# A nanobody interface on the plasmid maintenance system killer protein

The nanobody covered a largely helical surface of the plasmid maintenance system killer protein, where acidic and polar side chains lay beside a hydrophobic patch that extended into neighbouring loops. All structures and binding outcomes described here were computed, and none was measured in an assay.

Target sequence: MEIFYKTKKLAKVLNSSKLIDKNYGASANKLKIRLDDMAMADNLEILMGLPGRHHPLTGDRKGQFACDLEHPFRLIYEPANEPLPTDENNSLIYSEVTIVEIIEVKDYH

Starting nanobody sequence: QVQLQESGGGLVQAGGSLRLSCAASGNDFGIFAMGWYRQAPGKEREFVAAITYSGYAKYADSVKGRFTISRDNAKNTVYLQMNSLKPEDTAVYYCASGLGTYWGQGTQVTVSS

Backbone model:
């Protein structure tokens, strides 16, 4: 999939193996693995079947997704196709999501 | 700082099989996506297959169903099992890491009719 980044800082850091190591410590290796899976997966449906417990978020983050890094950290991302691919019920069509945006790495308790 | 060493190339008759190996060495390389590309004489280098650390594999259409990529993460080694080989599979096969950031020296595969 095509990967965009919410901020210029995220884009700079996440596109450099050395900066990932510097900024994310124990989560660095899992973060690199998650980013490689995202780049390789053709769409979100494929990505959701890969390791790291990819799942939709609820509440304030409805429409966003998470996957696991080193506990308790998660990688937060969202579909970024314009327009978003939805069916007749306004449900996201995962197999048509080909662009994602990285939002943040977050500590979830 | 990744070094890649291919092996297992050679001469084989059409319909035959070969297994390529790529051993990776160096600092912090064992988690990168790994893959195979090939270059026939007078042609551009083309994608063959890649596999992520988590085991997700992707193939060029020309090799789907005939080639299988796998990896042994404990040995930092990626494999390409090539079955039902055709003369058009003749090329130098290159191991790549980091989706083309690092390259091996290549191994010759020649498929005779």

Residues are numbered sequentially along each chain, not by an antibody numbering scheme. Each variant was made from the best design so far and compared with it.

## The Ile33 helix and the Met40 patch

Swapping the binder's isoleucine 31 to threonine, in CDR1, did not move predicted binding. Ile31 had rested against target Asn29, Lys32 and Ile33, and the smaller, polar threonine kept Asn29 and Ile33. The Lys32 contact therefore seemed dispensable, and the starting design was retained.

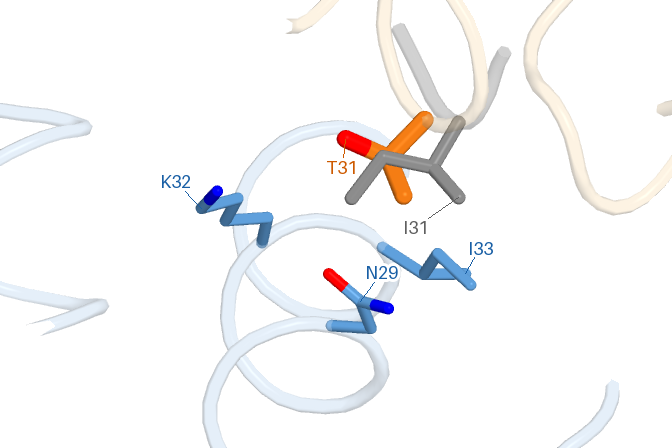
Isoleucine 31 to threonine beside target Asn29, Lys32 and Ile33, with the old side chain in gray, the new one in orange and target residues in blue. Here and below, any dashes link polar atoms that lie close in one sampled model; only those that persist from model to model count as bonds in the text.

Tyrosine 56 to methionine, in the binder's CDR2, was expected to leave affinity about the same. The tyrosine ring had lain against target Met40, Ala41, Ile46 and Leu50. Methionine lost Ile46 but reached Asp37, suggesting that a flexible hydrophobic chain could cover this patch adequately. Tyr56 stayed.

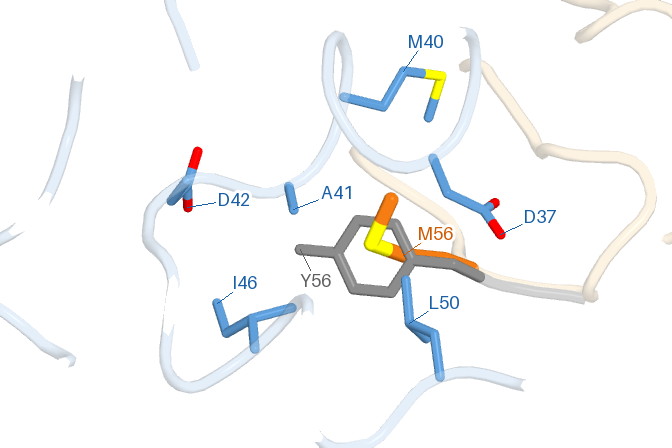
Tyrosine 56 to methionine among target Asp37, Met40, Ala41, Ile46 and Leu50.

The variant with alanine 57 to threonine, also in CDR2, was predicted to bind about as strongly as the best design so far. Neither side chain made lasting contact with the target, and the swap was not kept.

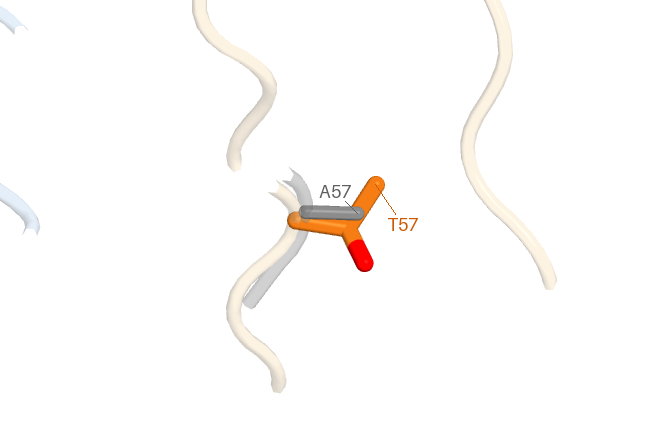
Alanine 57 to threonine, with no target residue near enough to be drawn.

The model indicated that phenylalanine 29 to isoleucine, alanine 57 to threonine and leucine 99 to proline together weakened the interface. Binder positions 29 and 57 stayed clear of the target, while proline in CDR3 gave up the contact between Leu99 and target Met40. Elsewhere, binder Thr52 no longer nestled against target Asp37, although binder Phe32 gained target Ser17 and binder Lys58 gained Met40. Proline's short, rigid ring was a plausible cause, but it was not tested alone. The variant was dropped.

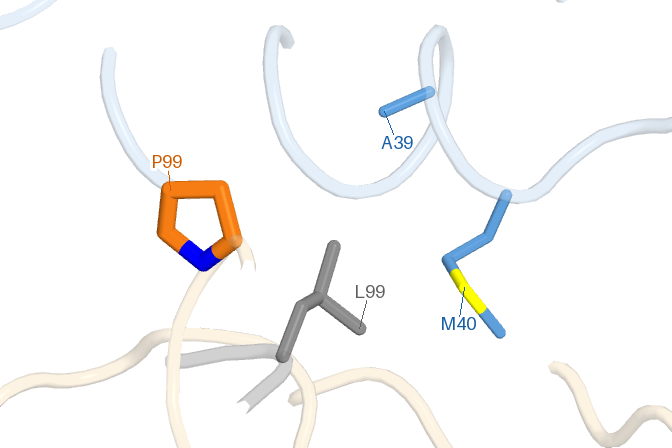
Leucine 99 to proline near target Ala39 and Met40.

Isoleucine 31 to phenylalanine made little difference to predicted binding. Like threonine, the ring touched target Asn29 and Ile33 but not Lys32, so this position appeared to accept a range of sizes. New contacts elsewhere, a hydrogen bond from binder Asp28 to target Ser17 and packing of binder Lys58 against target Met40, brought no net gain. Ile31 remained.

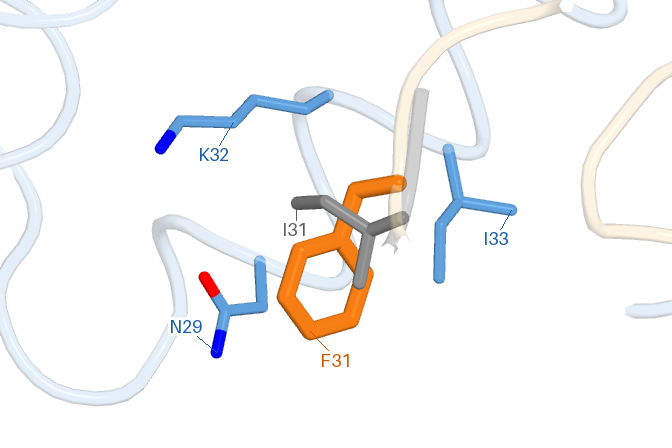
Isoleucine 31 to phenylalanine beside target Asn29, Lys32 and Ile33.

Tyrosine 56 to arginine was expected to lower affinity sharply. The model could no longer place the binder reliably on the target. The likely difficulty was setting a charged group on the nonpolar surface of target Met40, Ala41, Ile46 and Leu50, which both tyrosine and methionine could serve. The swap was discarded.

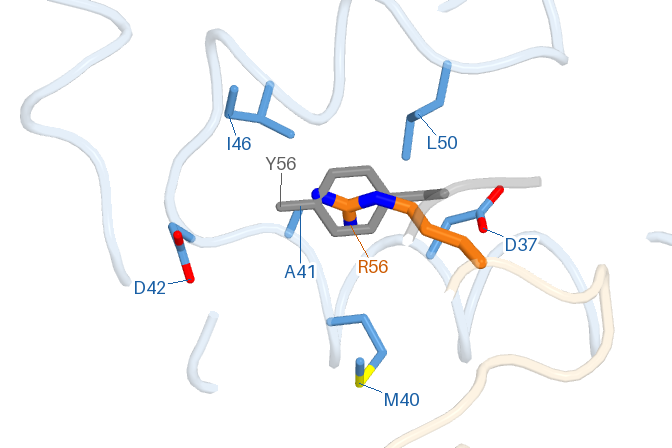
Tyrosine 56 to arginine near target Met40, Ala41, Asp42, Ile46 and Leu50.

## Around Ser17, Lys32 and the aspartate pair

The variant with phenylalanine 32 to histidine, in CDR1, was predicted to bind more strongly and became the best design so far. Both rings only grazed target Ser17 and Asp36. Binder Asp28 gained a hydrogen bond to Ser17, but that bond had also appeared in the Phe31 variant without benefit. A polar ring may have suited these polar neighbours better, though the contacts did not settle the question.

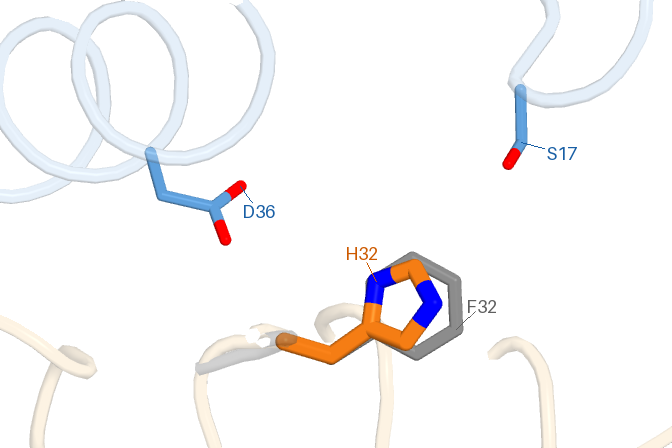
Phenylalanine 32 to histidine near target Ser17 and Asp36.

In the model, threonine 52 to tryptophan severely weakened the interface. Thr52, in CDR2, had fitted against target Asp36, Asp37 and Met40 and formed a hydrogen bond to Asp37. With tryptophan, no dependable binding arrangement emerged, probably because the bulky ring crowded a snug site and lacked the hydroxyl. Thr52 was retained.

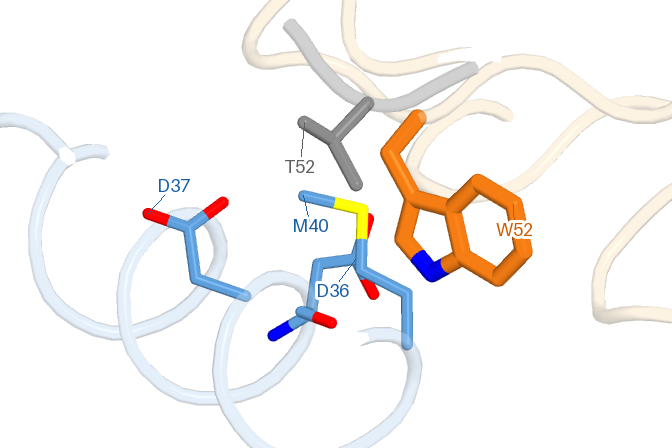
Threonine 52 to tryptophan near target Asp36, Asp37 and Met40.

Isoleucine 31 to arginine impaired predicted binding and was not kept. Arginine held target Asn29 and Ile33 and lost Lys32, just as the tolerated threonine and phenylalanine had, so the lost contact did not explain the result. Its positive charge close to target Lys32 was a more likely cause.

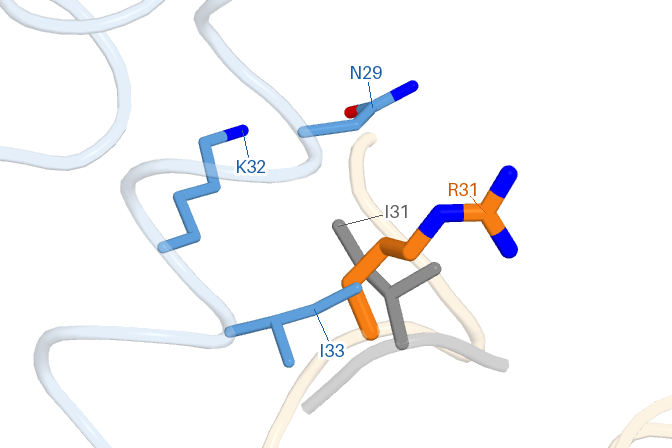
Isoleucine 31 to arginine beside target Asn29, Lys32 and Ile33.

## CDR3 and the neighbouring loops

Aspartate 28 to tyrosine, glycine 98 to lysine and leucine 99 to phenylalanine were together expected to raise affinity, and all three were carried forward. In this background, Leu99 had only brushed target Ala39 and Met40, whereas Phe99 settled against both and against Asp36. Lys98 lightly touched target Ser17, which glycine had not reached.

Tyr28 made no lasting target contact. It gave up the aspartate's hydrogen bond to Ser17 and salt bridge with target Lys32, but also removed a negative charge near target Asp21. Fuller packing by Phe99 was an attractive explanation, although no single swap could be credited.

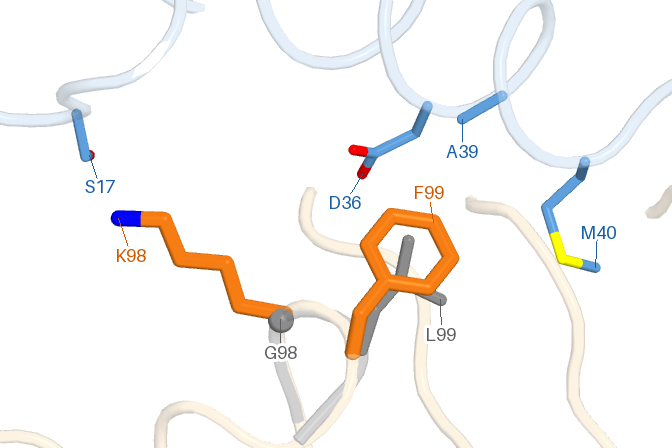
Leucine 99 to phenylalanine and glycine 98 to lysine near target Ser17, Asp36, Ala39 and Met40.

The variant combining isoleucine 31 to leucine, tyrosine 56 to phenylalanine and phenylalanine 99 to leucine was predicted to bind far less strongly. Leu31 lost target Lys32, and Leu99 kept Met40 but lost Asp36 and Ala39. Phe56 touched the same residues as tyrosine, despite lacking its hydroxyl. Thinner CDR3 packing may have contributed, but the effects could not be separated, and none of the swaps was kept.

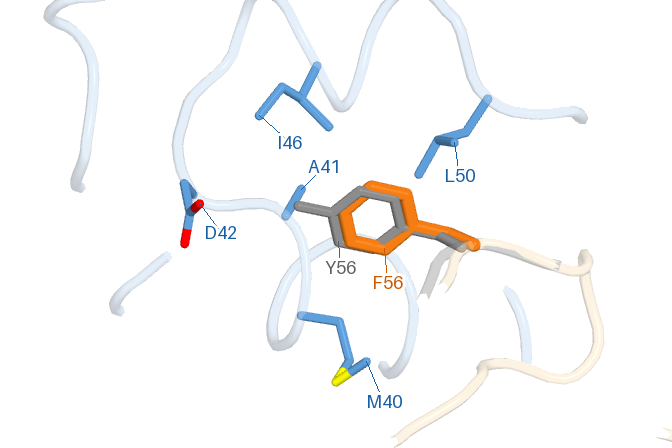
Tyrosine 56 to phenylalanine among target Met40, Ala41, Ile46 and Leu50.

The model found that phenylalanine 29 to isoleucine, histidine 32 to tyrosine and lysine 98 to phenylalanine jointly weakened the interface. Ile29 came just within reach of target Asn29. Tyr32 formed a hydrogen bond to target Ser17 and leaned on Lys32, but lost histidine's light contact with Asp36. Phe98 skimmed Asp36 instead of Ser17, while binder Phe99 lost its hold on Asp36. The added rings may have disturbed the fit around that aspartate, and the variant was set aside.

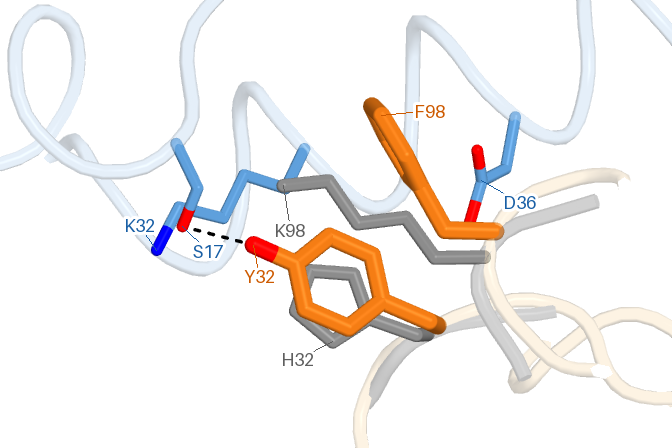
Histidine 32 to tyrosine and lysine 98 to phenylalanine near target Ser17, Lys32 and Asp36.

Tyrosine 56 to tryptophan greatly impaired predicted binding. The larger ring still met target Met40, Ile46 and Leu50 but lost Ala41, which both tyrosine and methionine had reached. Hydrophobicity alone was apparently insufficient, and the rigid double ring probably fitted the patch poorly. Tyr56 was retained.

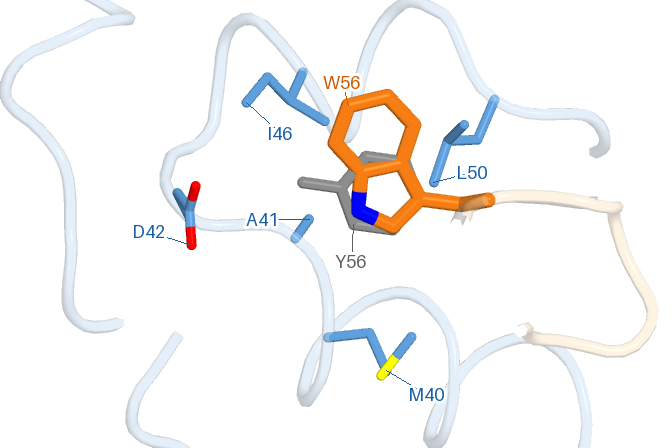
Tyrosine 56 to tryptophan among target Met40, Ala41, Ile46 and Leu50.

Lysine 98 to arginine was expected to lower affinity and was not adopted. Lysine had made glancing contact with target Ser17, and arginine extended this to Asn15 and Ser16 without engaging any of them firmly. The charge was unchanged, and these contacts offered no clear reason for the loss.

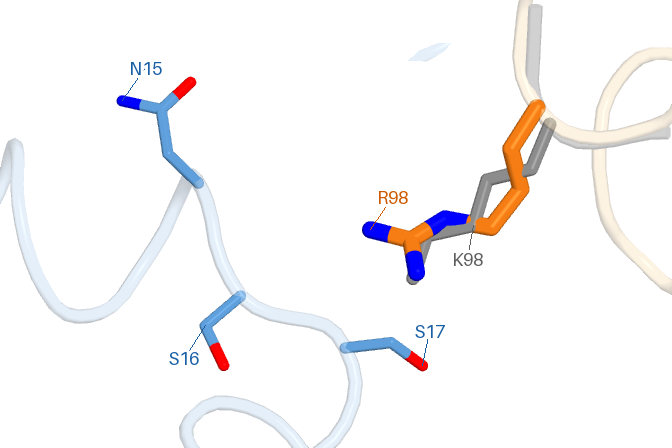
Lysine 98 to arginine near target Asn15, Ser16 and Ser17.

## CDR1 and the Asp36 region

The variant with methionine 34 to arginine was predicted to bind more strongly and became the best design so far. Neither residue at this CDR1 position had lasting contact with the target. However, binder His32 now formed hydrogen bonds to target Ser17 and Asp36 and rested against target Lys32. The effect therefore appeared indirect, perhaps through a shift in the loop. Position 34 usually faces a nanobody's core, so an arginine there would also warrant a check of folding.

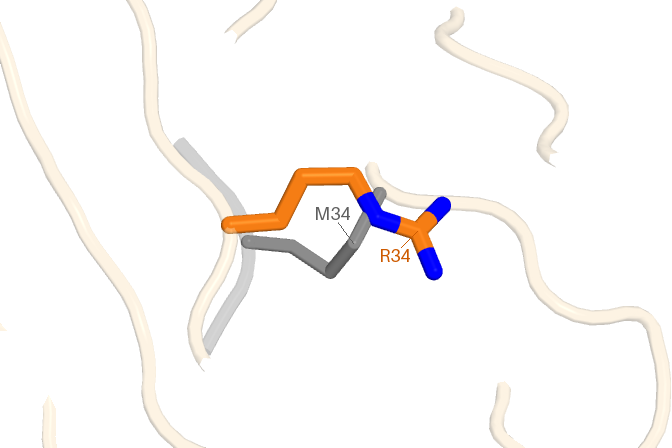
Methionine 34 to arginine, with no target residue near enough to be drawn.

According to the model, phenylalanine 29 to isoleucine alone left the interface about as strong. Neither side chain engaged the target steadily, and Phe29 stayed. This suggested that the other swaps were responsible for the earlier losses in variants containing Ile29, although the backgrounds differed.

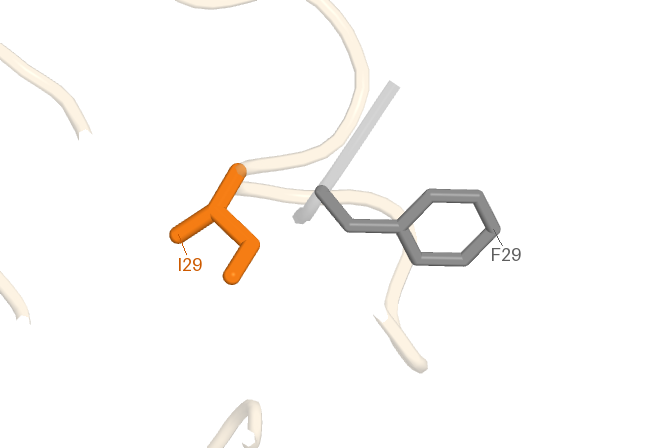
Phenylalanine 29 to isoleucine, with no target residue near enough to be drawn.

Alanine 33 to glycine, tyrosine 56 to tryptophan and phenylalanine 99 to tryptophan together greatly impaired predicted binding, leaving the binder's position on the target uncertain. Binder Ala33 had touched target Asp36 and formed a backbone hydrogen bond to it. Glycine may have loosened that loop, and Trp99 may have crowded the site at Asp36, Ala39 and Met40. Trp56 had already been very unfavourable alone, so the other two swaps could not be judged. The variant was dropped.

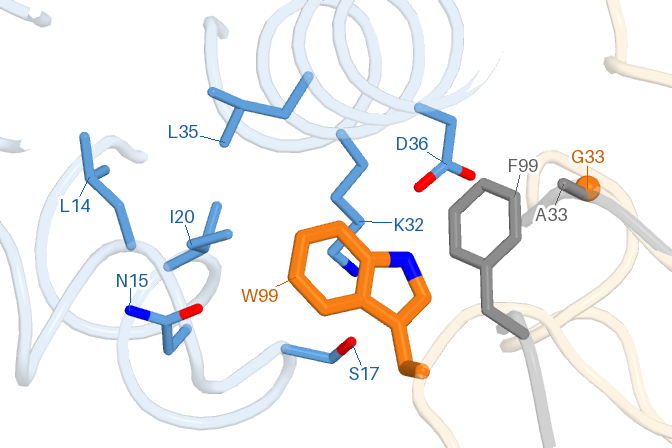
Phenylalanine 99 to tryptophan and alanine 33 to glycine, laid onto the earlier design's pose near target Asn15, Ser17, Lys32, Leu35 and Asp36.

## The resulting interface

The best design overall carried aspartate 28 to tyrosine, phenylalanine 32 to histidine, methionine 34 to arginine, glycine 98 to lysine and leucine 99 to phenylalanine. It was predicted to bind far better than the starting nanobody, and its interface was modelled with confidence.

Final nanobody sequence: QVQLQESGGGLVQAGGSLRLSCAASGNYFGIHARGWYRQAPGKEREFVAAITYSGYAKYADSVKGRFTISRDNAKNTVYLQMNSLKPEDTAVYYCASKFGTYWGQGTQVTVSS

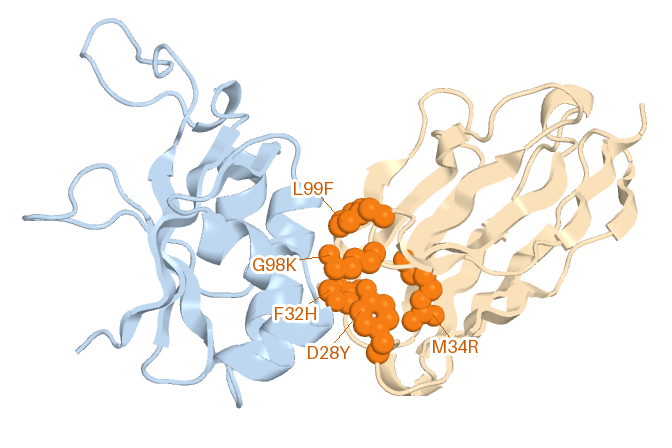
The final complex, with the target in pale blue, the binder in pale orange and side chains that differ from the start as orange spheres.

The predictions favoured hydrophobic cover around target Met40, supplied by binder Ala50, Tyr56 and Phe99. At position 56, which also met target Ala41, Ile46 and Leu50, tyrosine or methionine was acceptable. At position 99, phenylalanine spanned target Asp36, Ala39 and Met40 more fully than leucine, although it was never tested alone. Binder Lys58 bordered this patch, forming a hydrogen bond to the Met40 backbone and a salt bridge with target Asp42.

The target's aspartates were matched by compact hydrogen-bonding groups. Binder Thr52 and Ser54 engaged Asp37, while His32 and the Ala33 backbone engaged Asp36. His32 also reached target Ser17, apparently with indirect help from Arg34. Target Ile33 was covered by binder Tyr53 and by position 31, where uncharged side chains of several sizes were tolerated.

The predictions argued against arginine at binder positions 31, 56 and 98, against tryptophan at 52 and 56, and more tentatively against proline at 99. Overall, they favoured close-fitting nonpolar side chains over the Met40 patch and well-placed hydrogen-bond donors at Asp36 and Asp37.